Designing a nanobody against a SecB-like protein

An arginine on a beta strand stood out at the binding site of the SecB subunit-like preprotein translocase protein from Porphyromonas catoniae. Arginine offers a partner both a charged, hydrogen-bonding tip and a long stem to pack against. Every structure and binding outcome here came from prediction, and nothing was measured.

Target sequence: MSMTENARFQLEEYRFPRFTFDTTSLEDGELSIDFLPRGVFEGQRGLYRLSLEVRIGQGQYQVGKVECEASFHFSEEISLSSIPGYFYSNSIAIVFPYVRAFISLVTTQSQIPGIILPTLNLSGLGEKLKENTLELNGANNQPLPGCSQRE

Starting nanobody, numbered sequentially along its chain: QVQLVESGGGLVQAGDSLTLSCAASGRTDDIEAMGWFRQHPGKEREFVASILSFLPITYYADSVKGRFTISRDDVKNMVYLQMNSLKPEDTAVYYCAASTEFRGLDSEEDFDYWGQGTQVTVSS

Backbone model:
Amino acid sequence: MSMTENARFQLEEYRFPRFTFDTTSLEDGELSIDFLPRGVFEGQRGLYRLSLEVRIGQGQYQVGKVECEASFHFSEEISLSSIPGYFYSNSIAIVFPYVRAFISLVTTQSQIPGIILPTLNLSGLGEKLKENTLELNGANNQPLPGCSQRE
Amino acid sequence: QVQLVESGGGLVQAGDSLTLSCAASGRTDDIEAMGWFRQHPGKEREFVASILSFLPITYYADSVKGRFTISRDDVKNMVYLQMNSLKPEDTAVYYCAASTEFRGLDSEEDFDYWGQGTQVTVSS
């Protein structure tokens, strides 16, 4: 039995399945950047799926939206309540450099004024991710795409 | 505010297939989940299937697993229910539902917005 000091987890995959940028209404001035983390946990598989959505706006106009999906695997079966608190901020910290690089690449190559993502409040985003995590129940859950099921 | 309109219902024979569609309009960027429920005559609405908008995750009621498939088209703001191997027991009014809050995926209380329903009738 683990001493439960630290559950081991690792990033398995990440991807950007959907992103949009539209600068046709962009004006000189400040941009707003908002982050929305969400999670779904399958404890029986030790699988945590993270969704990090980044919205880039100006007033009422959405200048851009980037969706990042990431999968983390815990080495053991654990319950949602057993996920260590540091996982929530650390998972975001692991994913964020890829999100930053993706946004920087798209905006620079599209000749949009360079968008520099702000310094993250990792504690706040980690708390938000924890609050926005849903655990799948066995009997009423479907396997995530790409997994077999025996029911 | 979100508005939902179902289509694709009708009369079919047992063993047939049918696809239901649900068009969402209004503040669709706020949608976090969409789903299908059904109501048999004289019964409460029961869960059929649901799908998240922000991860490729679907839920199904045990009674439809393997026969029904839920899918979405986020560009068109559409959700579909492909119903295969239909049985007379699948006869019901099917309702599209949407939630703008992340609460859950399989209960009536998890969804805030509802369509008017579309009748599916499966004859033996």

That arginine, target R38, met the binder's CDR1 and CDR2 loops. CDR2 also covered target V40, R49 and S51, while binder F102 in CDR3 reached target N132 and L134. Each candidate added mutations to the baseline, the best nanobody so far, and was compared with it. Mutated residues always belong to the binder.

Candidate 1 was S53D+L55E, in CDR2. S53 had grazed target R18 and E67, while L55 lay against target V40, R49, S51 and E69. The pair was computed to be strongly unfavorable, and no reliable pose emerged. Replacing a packed leucine with a carboxylate next to target E69 was plausibly costly, though the two mutations were not separated.

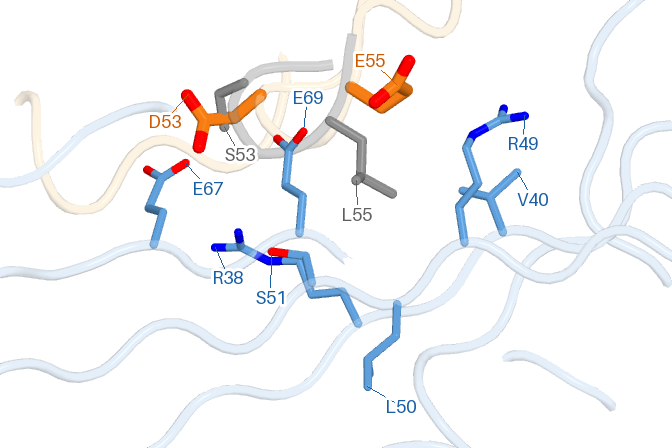
S53D+L55E near target V40, R49 and E69, with old side chains gray, new ones orange and target residues blue. Throughout, dashed lines are the polar contacts of just the one model drawn; a bond that most other predictions lack is treated as absent in the text.

Candidate 2 carried E32H in CDR1, where the glutamate had formed a salt bridge with target R38. This was computed to be favorable and became the baseline. H32 hydrogen-bonded to the arginine, and the pose shifted, bringing binder F54 onto target V40 and binder F102 onto target R38. The added aromatic packing may have outweighed the lost charge pair.

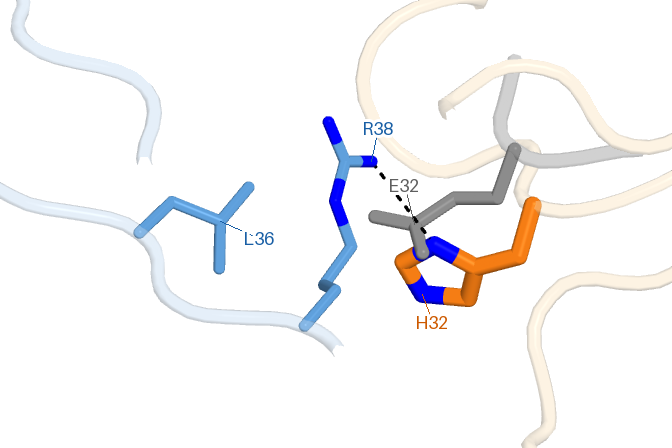
E32H beside target L36 and R38.

Candidate 3 combined F54E+Y59F in CDR2. F54 had covered target R38, G39, V40 and S51, with a backbone hydrogen bond to that serine, and Y59 had rested on target L136 and N141. The result was computed to be highly unfavorable. The binder could not be placed with confidence, perhaps because glutamate could not replace the ring's broad nonpolar surface.

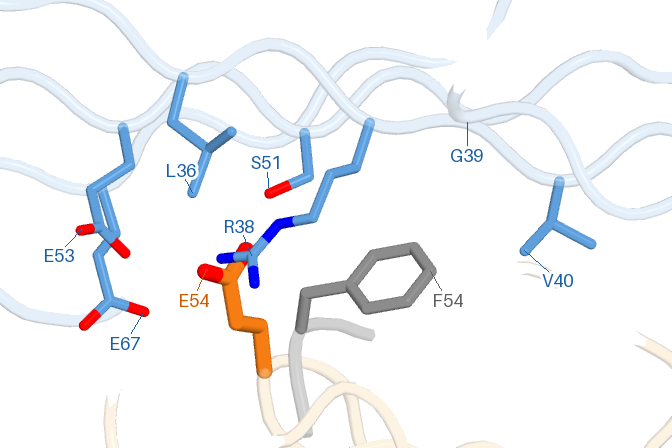
F54E laid onto the baseline pose, near target R38, G39, V40 and S51.

Candidate 4, L55P+Y59F, altered the leucine lying on target V40, R49, S51 and E69 and the tyrosine on target L136 and N141. It was computed to be unfavorable by a wide margin. F59 added target Q142 and P143, but P55 kept only target S51, and in the shifted pose binder F54 lost its packing on target R38 and V40. Proline's short, rigid ring may have disturbed the loop.

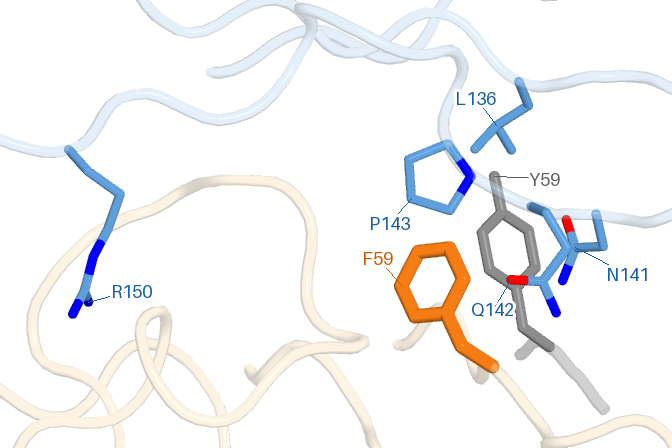
Y59F among target L136, N141, Q142 and P143.

Candidate 5 was F54E+F111Y. F54 had spanned target R38 to V40, whereas F111 in CDR3 had no lasting target contact. The combination was computed to be strongly unfavorable and gave no trustworthy pose. Suspicion fell on F54E, which it shared with candidate 3.

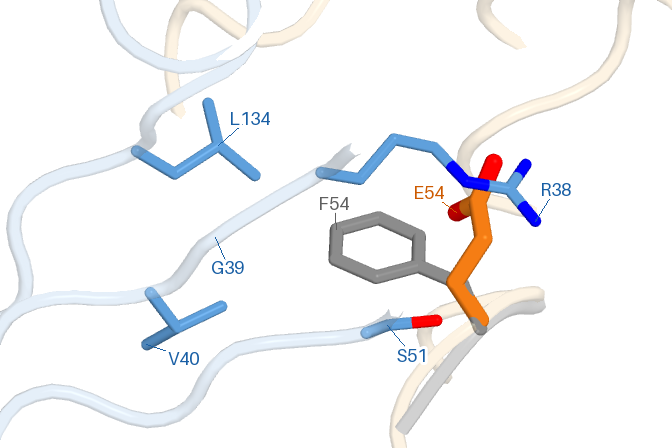
F54E superimposed on the baseline pose, with target R38, V40, S51 and L134.

Candidate 6 made one CDR3 mutation, D106E, at a residue with no consistent target partner. It was computed to be about neutral, and the baseline stayed. The longer side chain just brushed target N137, apparently too lightly to matter.

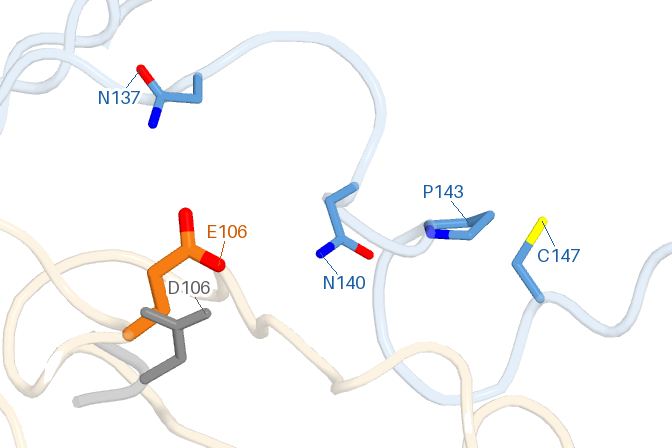
D106E near target N137, N140 and P143.

Candidate 7, F54S+I57L, replaced the ring over target R38 and a CDR2 isoleucine that had leaned on target V40 and R49. These mutations were computed to be highly unfavorable. With no dependable pose, the cause remained uncertain, but shrinking phenylalanine to serine was the more drastic chemical change.

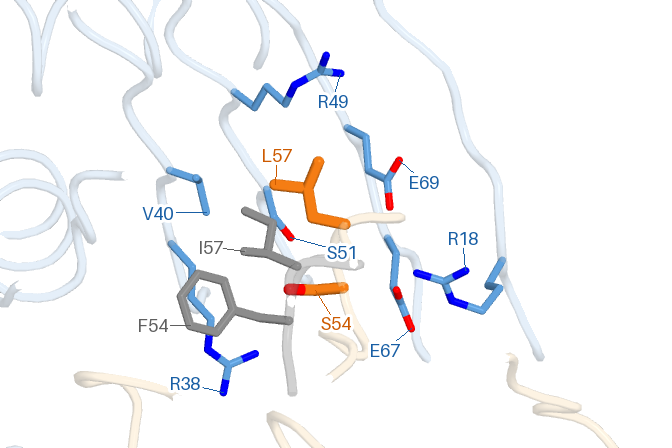
F54S+I57L with target R38, V40, R49 and S51.

Candidate 8 introduced F54W alone, where phenylalanine had contacted target R38, G39, V40 and S51. The mutation was computed to be unfavorable. Tryptophan reached the same residues, but the pose moved and the backbone hydrogen bond to target S51 disappeared. The larger ring probably preserved packing at the expense of backbone alignment.

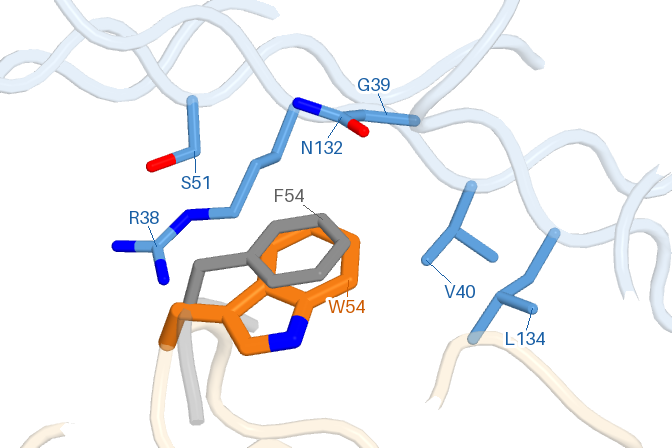
F54W against target R38, G39, V40 and S51.

Candidate 9 was F54E+I57S. Both original side chains had touched target V40, with F54 also on target R38 and I57 on target R49. The change was computed to be severely unfavorable, and no convincing complex formed. Two polar replacements likely stripped away much of the nonpolar cover over the valine.

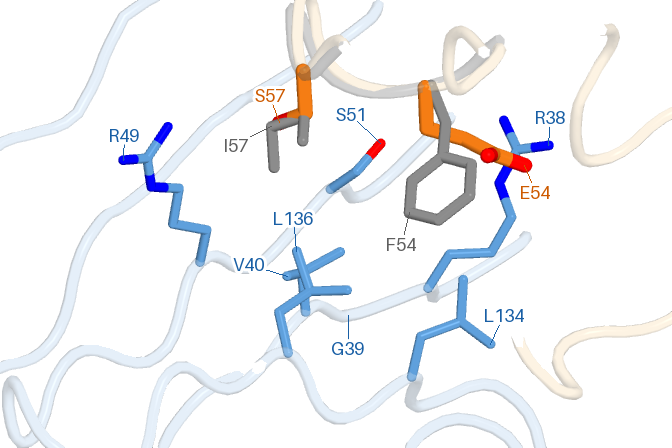
F54E+I57S laid onto the baseline pose, near target R38, V40 and R49.

Candidate 10 carried H32Y+T58L. H32 had hydrogen-bonded to target R38, and T58 in CDR2 had skimmed target N141. Together they were computed to be unfavorable. Y32 only grazed target R38 and N132, L58 found no steady partner, and the shifted pose broke a salt bridge between binder D74 and target R18. Tyrosine may have been too long to reproduce the histidine's bond.

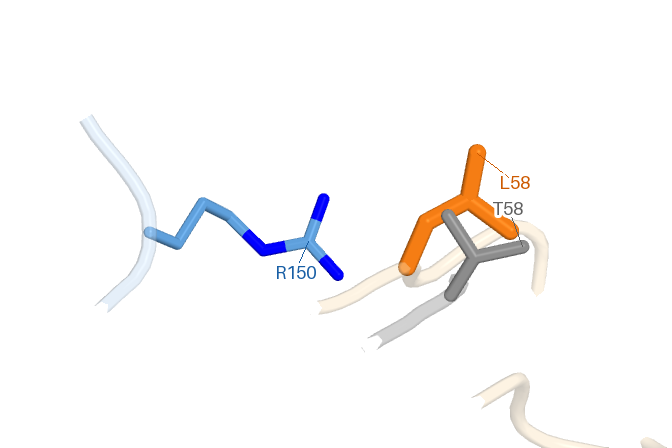
T58L with target R150.

Candidate 11, Y59L+D106E, changed the tyrosine resting on target L136 and N141 and the unengaged CDR3 aspartate. This pair was computed to be favorable, and both mutations were carried forward. L59 touched target L136 and N140 only lightly, but E106 packed against target N140, and binder Y60 gained a backbone hydrogen bond to it. Since D106E alone had been neutral, the smaller residue at binder position 59 may have let this target loop settle closer.

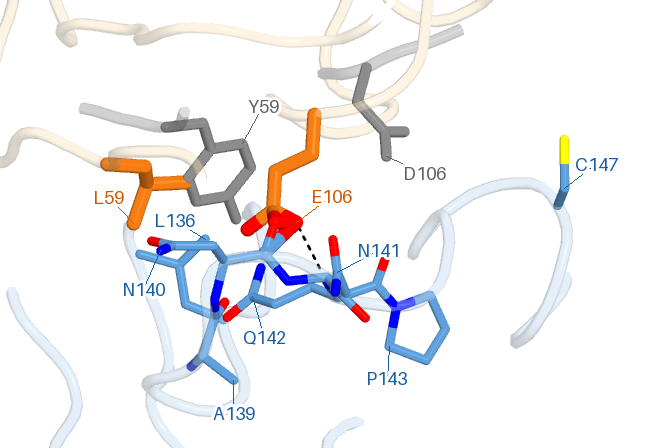
Y59L+D106E around target L136, N140 and N141.

Candidate 12 was A33V+I57Y. A33 in CDR1 had lacked a stable contact, while I57 lay on target V40, R49 and L136. The candidate was computed to be favorable and became the baseline. In an adjusted pose, Y57 kept those partners, added target E42, N141 and P143, and hydrogen-bonded to target E42 and R49. V33 just reached target L134. Tyrosine's ring and hydroxyl seemed suited to this mixed nonpolar and charged patch, although its contribution was not isolated.

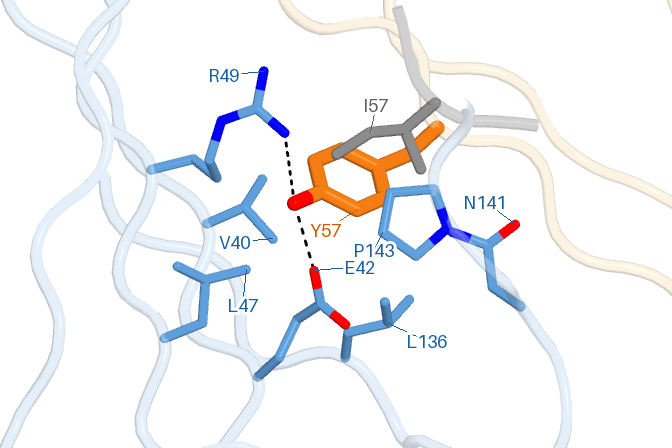
I57Y among target V40, E42, R49 and L136.

Candidate 13 made the single mutation F54Q. The ring had by then been touching target L134 as well as R38, G39, V40 and S51. Glutamine was computed to be strongly unfavorable, leaving no reliable pose. With no accompanying mutation, this was the clearest sign that a flexible polar side chain could not stand in for the ring.

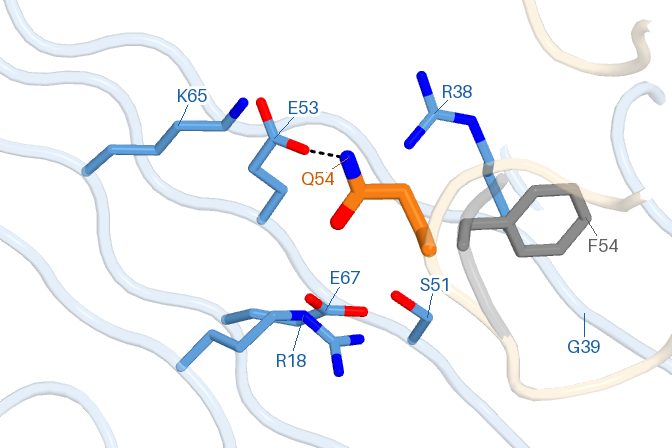
F54Q near target R38, G39 and S51.

Candidate 14 combined V33I+L105I. V33 had brushed target L134, and L105 in CDR3 had sat on target L134 and L136. The pair was computed to be favorable and entered the baseline. I33 now packed against target L134, while I105 kept target L136. Backbone hydrogen bonds appeared from binder D29 to target R55 and from binder T58 to target N140, although that asparagine lost contacts with binder L59 and K65. The two isoleucines may have divided the nonpolar strand surface more effectively.

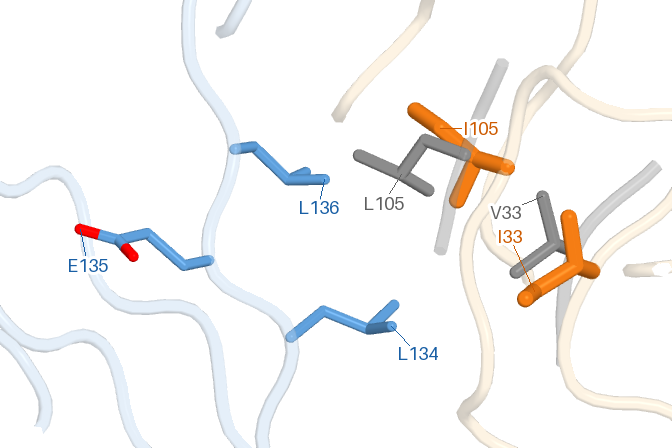
V33I+L105I along target L134, E135 and L136.

Candidate 15 was L52T+L55K, in CDR2. L52 had rested on target L134, and L55 on target V40, R49, S51 and E69. The outcome was computed to be heavily unfavorable. T52 scarcely reached target L134, and K55, though still against target E69, sat near the like charges of target R15 and R49. The pose moved, and binder F54 lost its backbone bond to target S51. Repulsion and poorer packing probably both contributed.

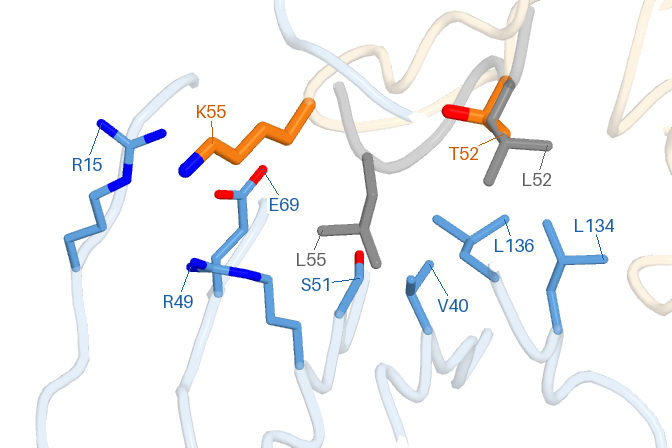
L52T+L55K with target R15, R49, E69 and L134.

Candidate 16 carried S53Q+Y57H. S53 had grazed target R38, while Y57 had covered target V40, E42, R49, L136 and N141 and hydrogen-bonded to the glutamate. This was computed to be unfavorable. Q53 merely brushed target R18, H57 retained only target L136, and the backbone bond between binder T58 and target N140 was lost. Histidine likely lacked the reach to span the patch.

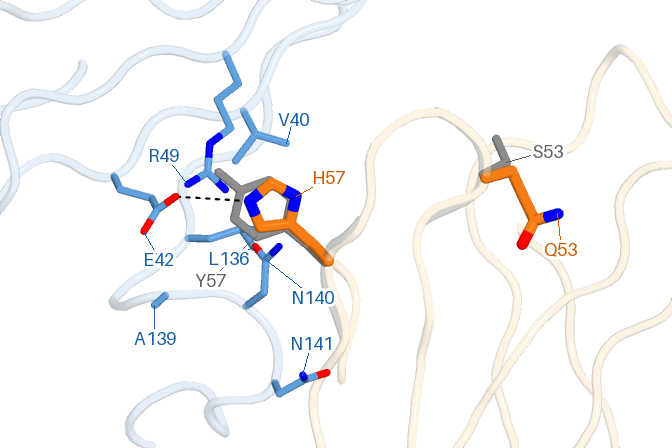
S53Q+Y57H near target V40, E42, R49 and L136.

The best design overall was candidate 14, which differed from the start by E32H+A33I+I57Y+Y59L+L105I+D106E. It was computed to be far more favorable than the starting nanobody, and its interface was predicted with confidence.

Final sequence: QVQLVESGGGLVQAGDSLTLSCAASGRTDDIHIMGWFRQHPGKEREFVASILSFLPYTLYADSVKGRFTISRDDVKNMVYLQMNSLKPEDTAVYYCAASTEFRGIESEEDFDYWGQGTQVTVSS

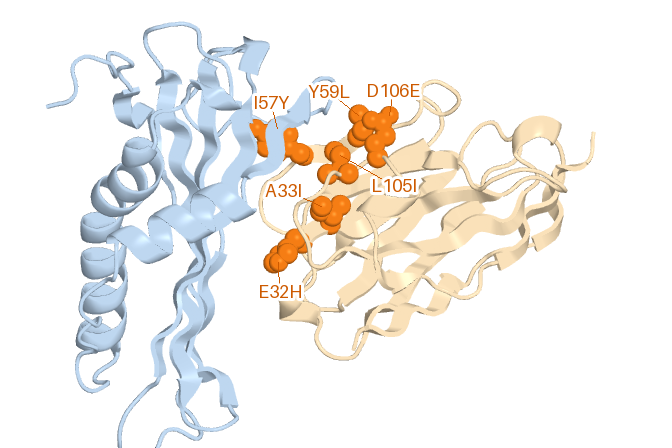
The whole final complex, with the target pale blue, the binder pale orange and the mutated side chains as orange spheres.

The predictions favored a binder whose CDR2 laid nonpolar side chains across the target strands around R38, V40 and R49. Binder F54 and L55 formed the center, with phenylalanine preferred even to tryptophan, and binder Y57 extended the patch with a hydrogen bond to target E42. At binder position 32, a hydrogen-bonding histidine was preferred to a salt-bridging glutamate, with binder F102 packing on the same target arginine. The aliphatic binder residues I33, L52 and I105 covered target L134 and L136, while the backbone of binder P56 and T58 paired with target Q142 and N140. Binder L59 and E106 were favored together, though neither remained a main contact.

Above all, the predictions argued against polar or charged residues at binder position 54. They also disfavored charge or proline at binder position 55, tyrosine at 32 and histidine at 57, although those lessons came only from paired mutations.